The target is a BrnT family toxin from Azospirillum.

Target sequence: MTHRWDPVKAALNLANHGVPFELAEVLFTGPVQEVTDIRRDYGEVRIQAYGRINGRLFQCVYTWRDDGRTRWIISFRKANKREERRYG

Starting nanobody, numbered sequentially along its chain: EVQLVESGGGLVQPGGSLTLSCAASGFTGDFDYMAWYRQAPGKKRELVAGIFDDGLTFYMDSVKGRFTISRDNAKNSVYLQMNSLRAEDTAVYYCAAVRTGRDAYVYWGQGTLVTVSS

Co-folded model of the target and the binder:
Amino acid sequence: MTHRWDPVKAALNLANHGVPFELAEVLFTGPVQEVTDIRRDYGEVRIQAYGRINGRLFQCVYTWRDDGRTRWIISFRKANKREERRYG
Amino acid sequence: EVQLVESGGGLVQPGGSLTLSCAASGFTGDFDYMAWYRQAPGKKRELVAGIFDDGLTFYMDSVKGRFTISRDNAKNSVYLQMNSLRAEDTAVYYCAAVRTGRDAYVYWGQGTLVTVSS
Repeated sequence: MTHRWDPVKAALNLANHGVPFELAEVLFTGPVQEVTDIRRDYGEVRIQAYGRINGRLFQCVYTWRDDGRTRWIISFRKANKREERRYG
Repeated sequence: EVQLVESGGGLVQPGGSLTLSCAASGFTGDFDYMAWYRQAPGKKRELVAGIFDDGLTFYMDSVKGRFTISRDNAKNSVYLQMNSLRAEDTAVYYCAAVRTGRDAYVYWGQGTLVTVSS
């Protein structure tokens, strides 16, 4: 399983959310809850993954690439209070 | 003007230890995220360890158990304690600090060289 991303998006996400896309390597070693993102017009299926790293809940949005061998990371941030209540 | 200044790099033998320091100046708020990256010759810059403003830390597998990241918010400083150093840890180490929100920006230091060699 490989994690990859657009470097420009990763830089913007880091500046906007303070979370490096490299953290996906840590997130997906533990349990995650996944929800299909139905609120957007897609040429591809997007997945919202919720998982804890050292007690904090994060949300990572990705899509599958390379016939399911690659998670292509789209966004990554700390979960908000509503998400903590729902997926925590 | 915000500046990040790294220090503590040098030559060390395998199995040795070093402490890297990075101090931010020209900024009066807190950084949301601080981290150490490294770049070995001929390789891409890679994340080593990160620390958030609430003290949550994480480490890439290559350094977990050997390196410890910490921060002092009052000094806007981040540290990397490196133990059990190996030749593959040889790299230029860069400090990064991130502020989010209205004036979101990522700041980088100039780097400090760590050489692990007998």

All structures and binding outcomes here are predicted by computer rather than measured in a lab.

## Mutant 1: T100S

Q: In the binder's CDR3, T100 rests against target N16 and H17 at the end of a helix. What does T100S do?

A: It comes out far behind in the prediction, so the starting design remains the incumbent. Serine only grazes the target from A15 to G18, suggesting that threonine's extra methyl group supplies useful packing.

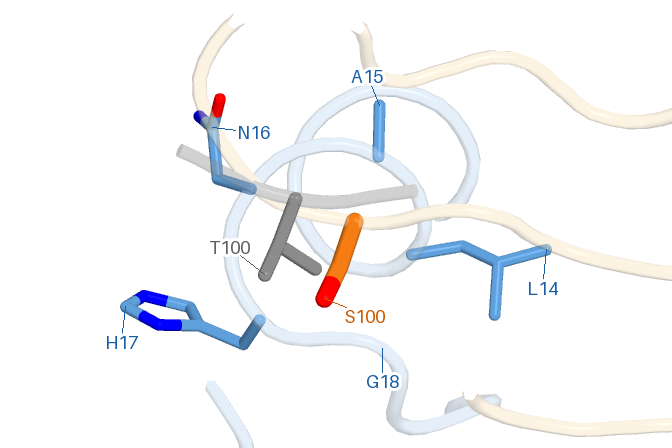
T100S beside target L14, A15, N16, H17 and G18, with the old side chain in gray, the new one in orange and target residues in blue. Here and below, any dashes link polar atoms that lie close in one sampled model; a bond that most other predictions lack is treated as absent in the text.

## Mutant 2: A104G

Q: Binder A104, also in CDR3, sits against target A15. How does A104G fare?

A: It is superior by the score and becomes the incumbent. Glycine hardly reaches A15, but binder F52 trades target K78 for L23, and binder L56 picks up target I53. A smaller, more flexible residue may let the whole nanobody settle differently.

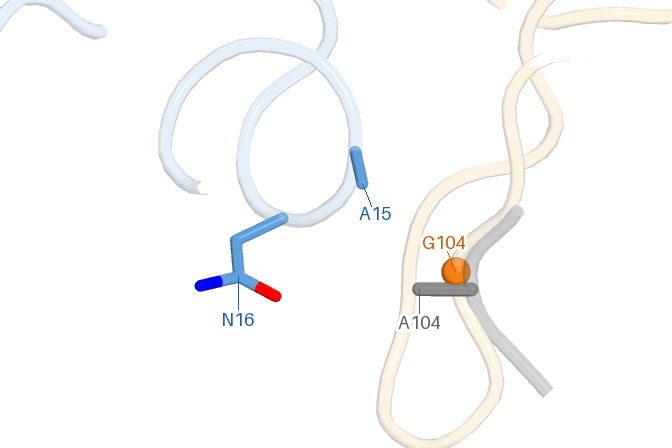
A104G with target A15 and N16.

## Mutant 3: V98I

Q: V98 in CDR3 makes a hydrophobic contact with target L14. What happens when V98I adds a carbon?

A: The mutant is far inferior by the score. Isoleucine still meets L14, but binder F52 returns from target L23 to K78, and binder L56 loses target I53. The added bulk may push the binder out of its new seating.

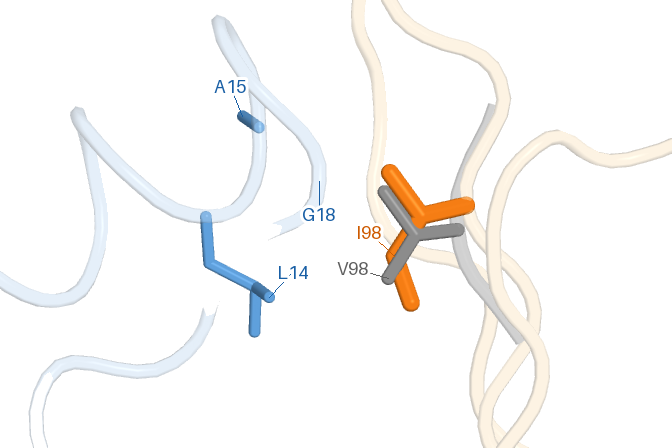
V98I near target L14, A15 and G18.

## Mutant 4: F52W and T100M

Q: F52 in CDR2 touches target L23 and F58, while binder T100 touches target N16 and H17. What comes of combining F52W and T100M?

A: The pair comes out ahead in the prediction, and both changes carry forward. Tryptophan keeps phenylalanine's partners and adds a hydrogen bond to the backbone of target G18, while methionine lies against target H17 and G18. Binder M60 gains target E25. In exchange, binder Y33 loses target G18, binder L56 loses target I53, and binder D53 gives up its salt bridge to target K78.

Tryptophan's ring NH and methionine's reach could both help, but neither change is tested alone.

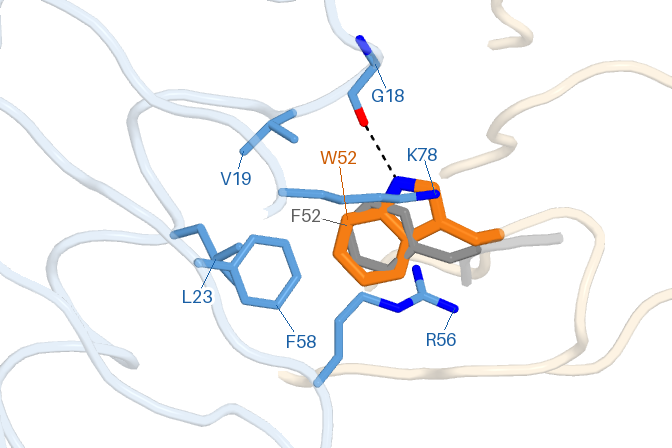
F52W among target G18, V19, L23, R56, F58 and K78.

## Mutant 5: Y105M

Q: Y105 in CDR3 only brushes target A15. What is the effect of Y105M?

A: The prediction is about level, and the incumbent stays. Methionine is just as loosely associated with A15, so this side chain probably contributes little to the interface.

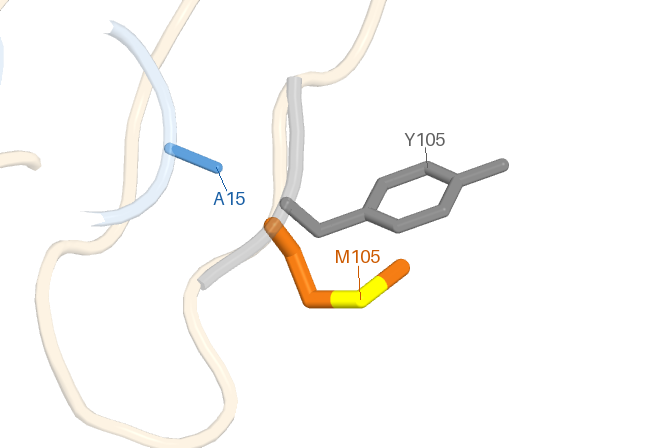
Y105M beside target A15.

## Mutant 6: F58W

Q: The binder's own F58, in CDR2, lies against target P20 and L23. How does the larger ring of F58W do?

A: It falls far behind in the prediction. Tryptophan keeps L23 but swaps P20 for target V26, and binder M60 loses target E22 and E25. The larger ring seems to fit this hydrophobic patch less well, disturbing its neighbor too.

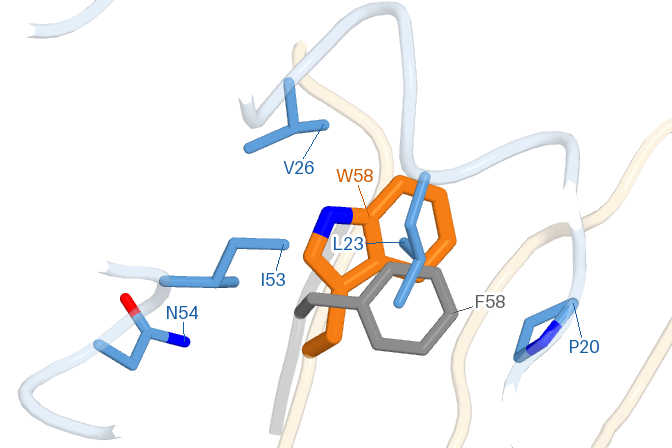
Binder F58W with target P20, L23, V26, I53 and N54.

## Mutant 7: T57Q

Q: T57 in CDR2 hydrogen-bonds through its backbone to target N54. Where does T57Q land?

A: It roughly ties by the score and is not kept. The bond persists, and binder V98 gains target A15. A bond made by the main chain plausibly depends little on the side chain attached.

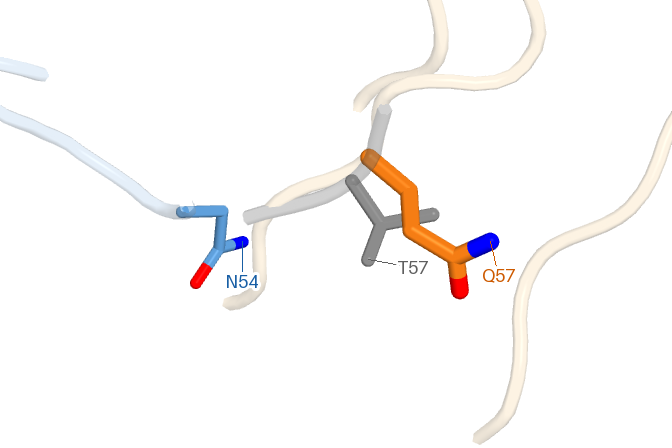
T57Q next to target N54.

## Mutant 8: G101S

Q: G101 in CDR3 forms backbone-to-backbone hydrogen bonds with target A15 and N16. What follows from G101S?

A: This mutant is inferior by the score. Serine has no stable contact with the target, although binder V98 gains target A15. Glycine may permit a backbone shape or close approach that a side chain hinders.

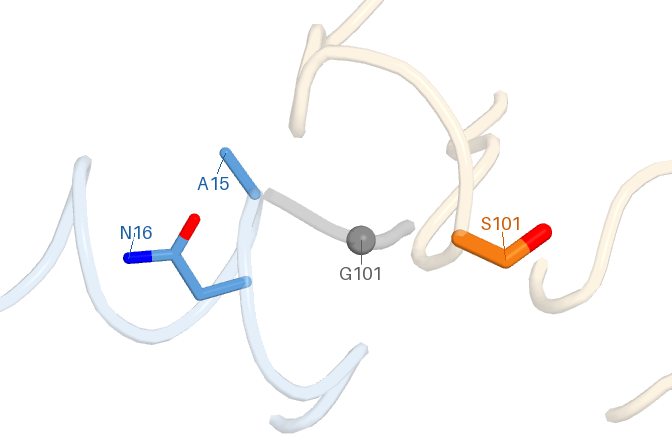
G101S with target A15 and N16.

## Mutant 9: Y33M

Q: Y33 in CDR1 leans on target L14 and P20. How does Y33M compare?

A: It comes out ahead in the prediction and takes over as the incumbent. Methionine keeps only P20, while binder M60 shifts from target E25 to V26. A slim, flexible side chain may fit better beside the proline, and the nonpolar valine may suit M60 better than glutamate does.

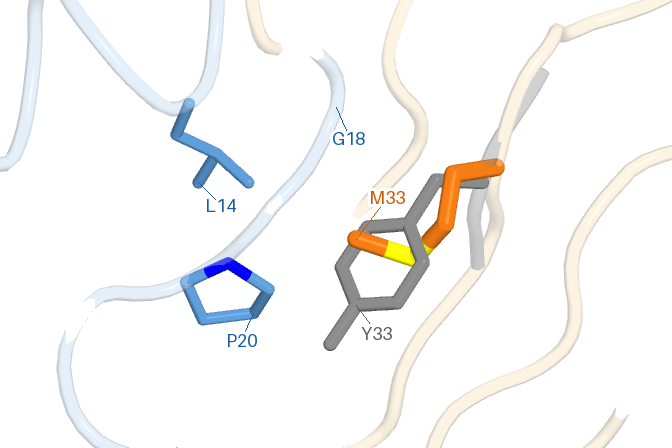
Y33M near target L14, G18 and P20.

## Mutant 10: R102G and G104L

Q: In CDR3, R102 skims target N16 and G104 skims target A15. What do R102G and G104L do together?

A: By the score, the pair is inferior. G102 makes no lasting contact, and L104 only grazes A15 and N16. Leucine may undo the benefit of glycine at 104, but its effect cannot be separated from that of R102G.

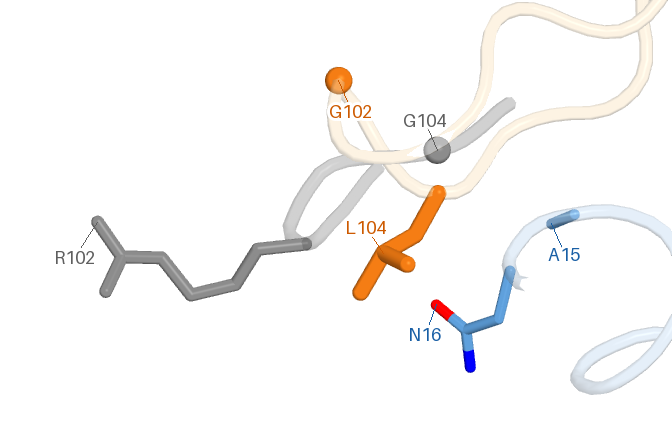
G104L and R102G with target A15 and N16.

## Mutant 11: F58W

Q: Binder F58 still rests on target P20 and L23. How does F58W fare now that the binder carries M33?

A: It comes out behind in the prediction, though by less than before. Tryptophan holds both partners this time, and binder G101 gains a backbone hydrogen bond with target N16. These contacts do not explain the drop.

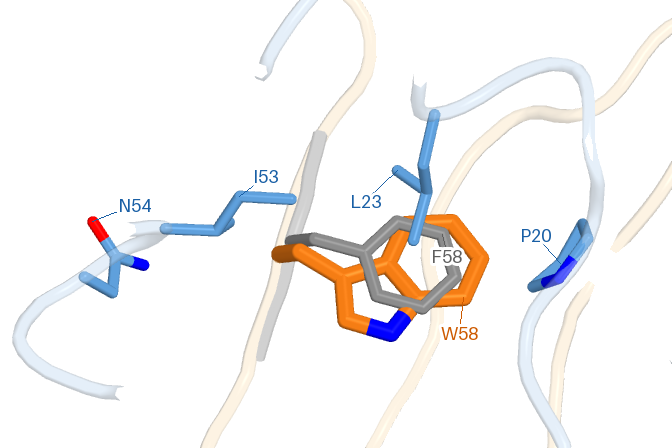
Binder F58W beside target P20, L23, I53 and N54.

## Mutant 12: T57A

Q: Binder T57 retains its backbone hydrogen bond to target N54. What if T57A shortens the side chain?

A: Mutant and incumbent are about even in the prediction, so threonine stays. Alanine preserves the bond just as glutamine does, supporting the idea that the backbone does the work here.

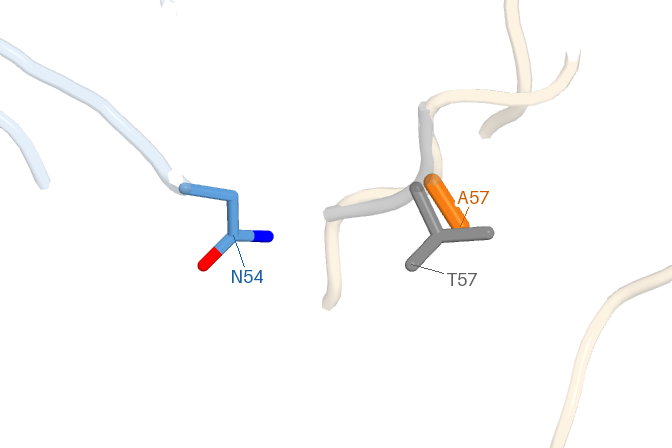
T57A next to target N54.

## Mutant 13: W52Q

Q: Binder W52 hydrogen-bonds to the backbone of target G18 and presses against target L23 and F58. What does W52Q bring?

A: The result is far inferior by the score. Glutamine finds a hydrogen bond to target R56 but loses tryptophan's contacts, and binder M60 loses target V26. A polar link alone apparently cannot replace a broad ring against these hydrophobic residues.

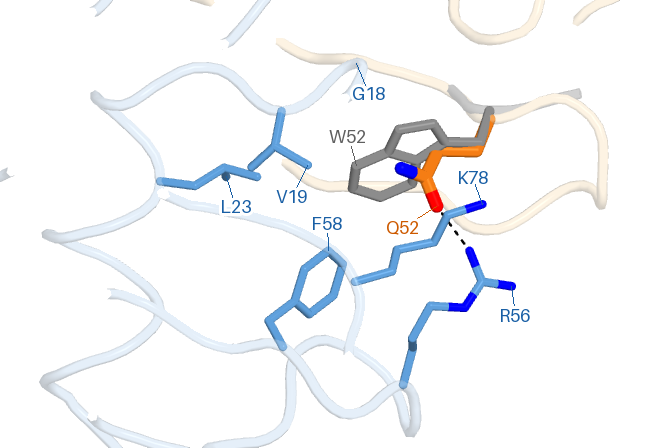
W52Q among target G18, V19, L23, R56, F58 and K78.

## Mutant 14: F58W and V98W

Q: Binder F58 covers target P20 and L23, and binder V98 meets target L14. How do F58W and V98W perform together?

A: They come out far behind in the prediction. Both tryptophans keep those partners, but binder V106 loses target L14 and A15. W98 may crowd V106 off the helix, in keeping with the result for V98I, although F58W also carries a cost by itself.

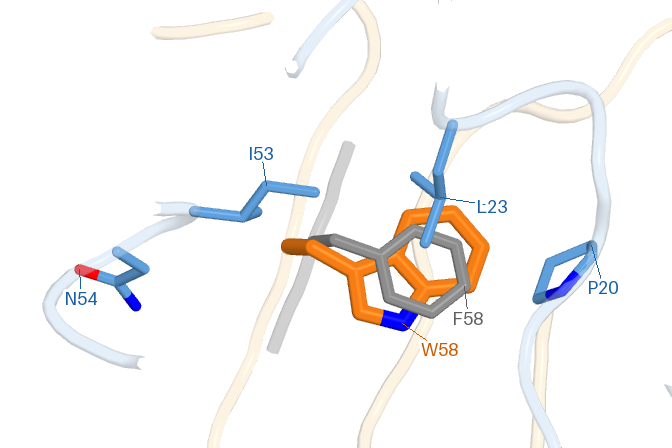
Binder F58W, one change of the pair, with target P20, L23, I53 and N54.

## Mutant 15: R102S

Q: R102 in CDR3 has only a glancing contact with target N16. What happens when R102S removes its charge?

A: The score is essentially unchanged, and the incumbent stands. Serine makes no steady target contact. Arginine therefore looks dispensable, which hints that G104L caused the loss in mutant 10, though glycine at 102 could behave differently from serine.

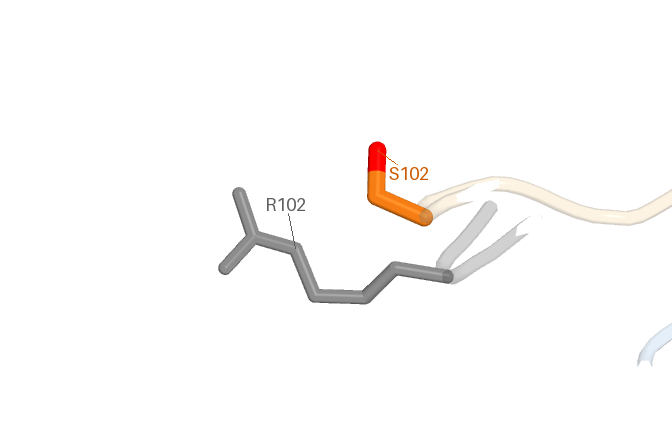
R102S, with no target residue close enough to be drawn.

## Mutant 16: V106W

Q: V106 in CDR3 nestles against target L14 and A15. How does V106W turn out?

A: It is inferior by the score and is set aside. Tryptophan keeps L14 but loses A15, while binder T57 gains a hydrogen bond to target N54. Compact valine probably matches this face of the helix better than a wide ring.

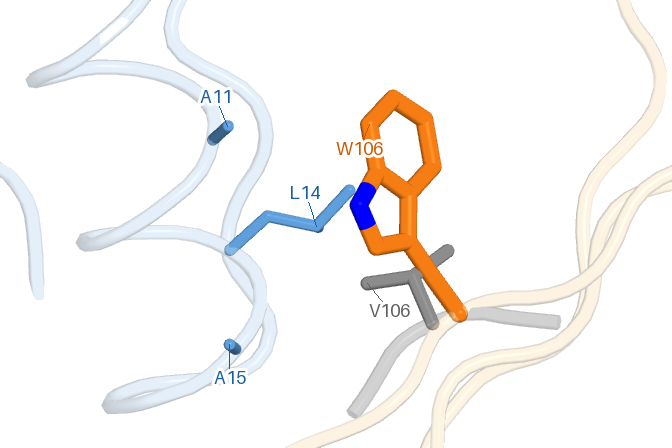
V106W near target A11, L14 and A15.

## The final design

The best design is mutant 9, which carries Y33M, F52W, T100M and A104G. It comes out far ahead of the start in the prediction, and its interface is modelled with confidence.

Final sequence: EVQLVESGGGLVQPGGSLTLSCAASGFTGDFDMMAWYRQAPGKKRELVAGIWDDGLTFYMDSVKGRFTISRDNAKNSVYLQMNSLRAEDTAVYYCAAVRMGRDGYVYWGQGTLVTVSS

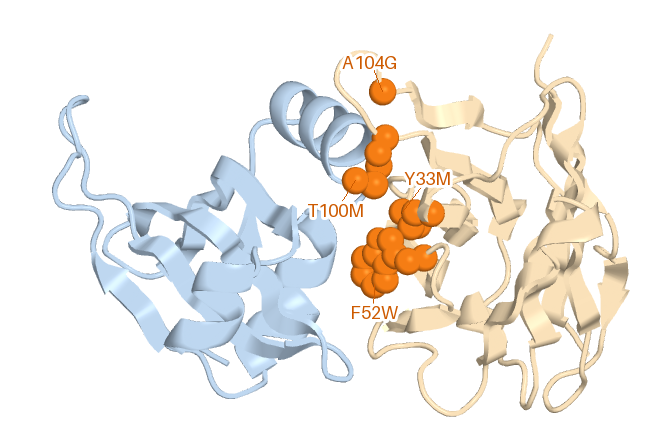
The whole final complex, with the target in pale blue, the binder in pale orange and the side chains that differ from the start as orange spheres.

## What this target wants

The predictions favor well-fitted hydrophobic side chains on two neighboring surfaces. Around target P20 and L23, they favor methionine at binder position 33, phenylalanine at 58 and an aromatic ring at 52, where tryptophan also bonds to the backbone of target G18. Binder framework residues extend this patch, L47 onto target P20 and E22, and M60 onto target E22 and V26.

Along the target helix from L14 to H17, they favor valines at binder positions 98 and 106, glycines at 101 and 104, and a side chain at 100 with more packing surface than serine, such as threonine or methionine.

Binder D54 forms a salt bridge with target R56, and binder L56 lies against target N54 and R56, though neither position is varied here. Binder position 57 bonds through its backbone and tolerates the single changes tried, as do the peripheral positions 102 and 105.

For predicted binding, the changes to avoid in the binder are extra bulk at 58, 98 or 106, serine at 100 or 101, and trading the ring at 52 for a polar side chain like glutamine.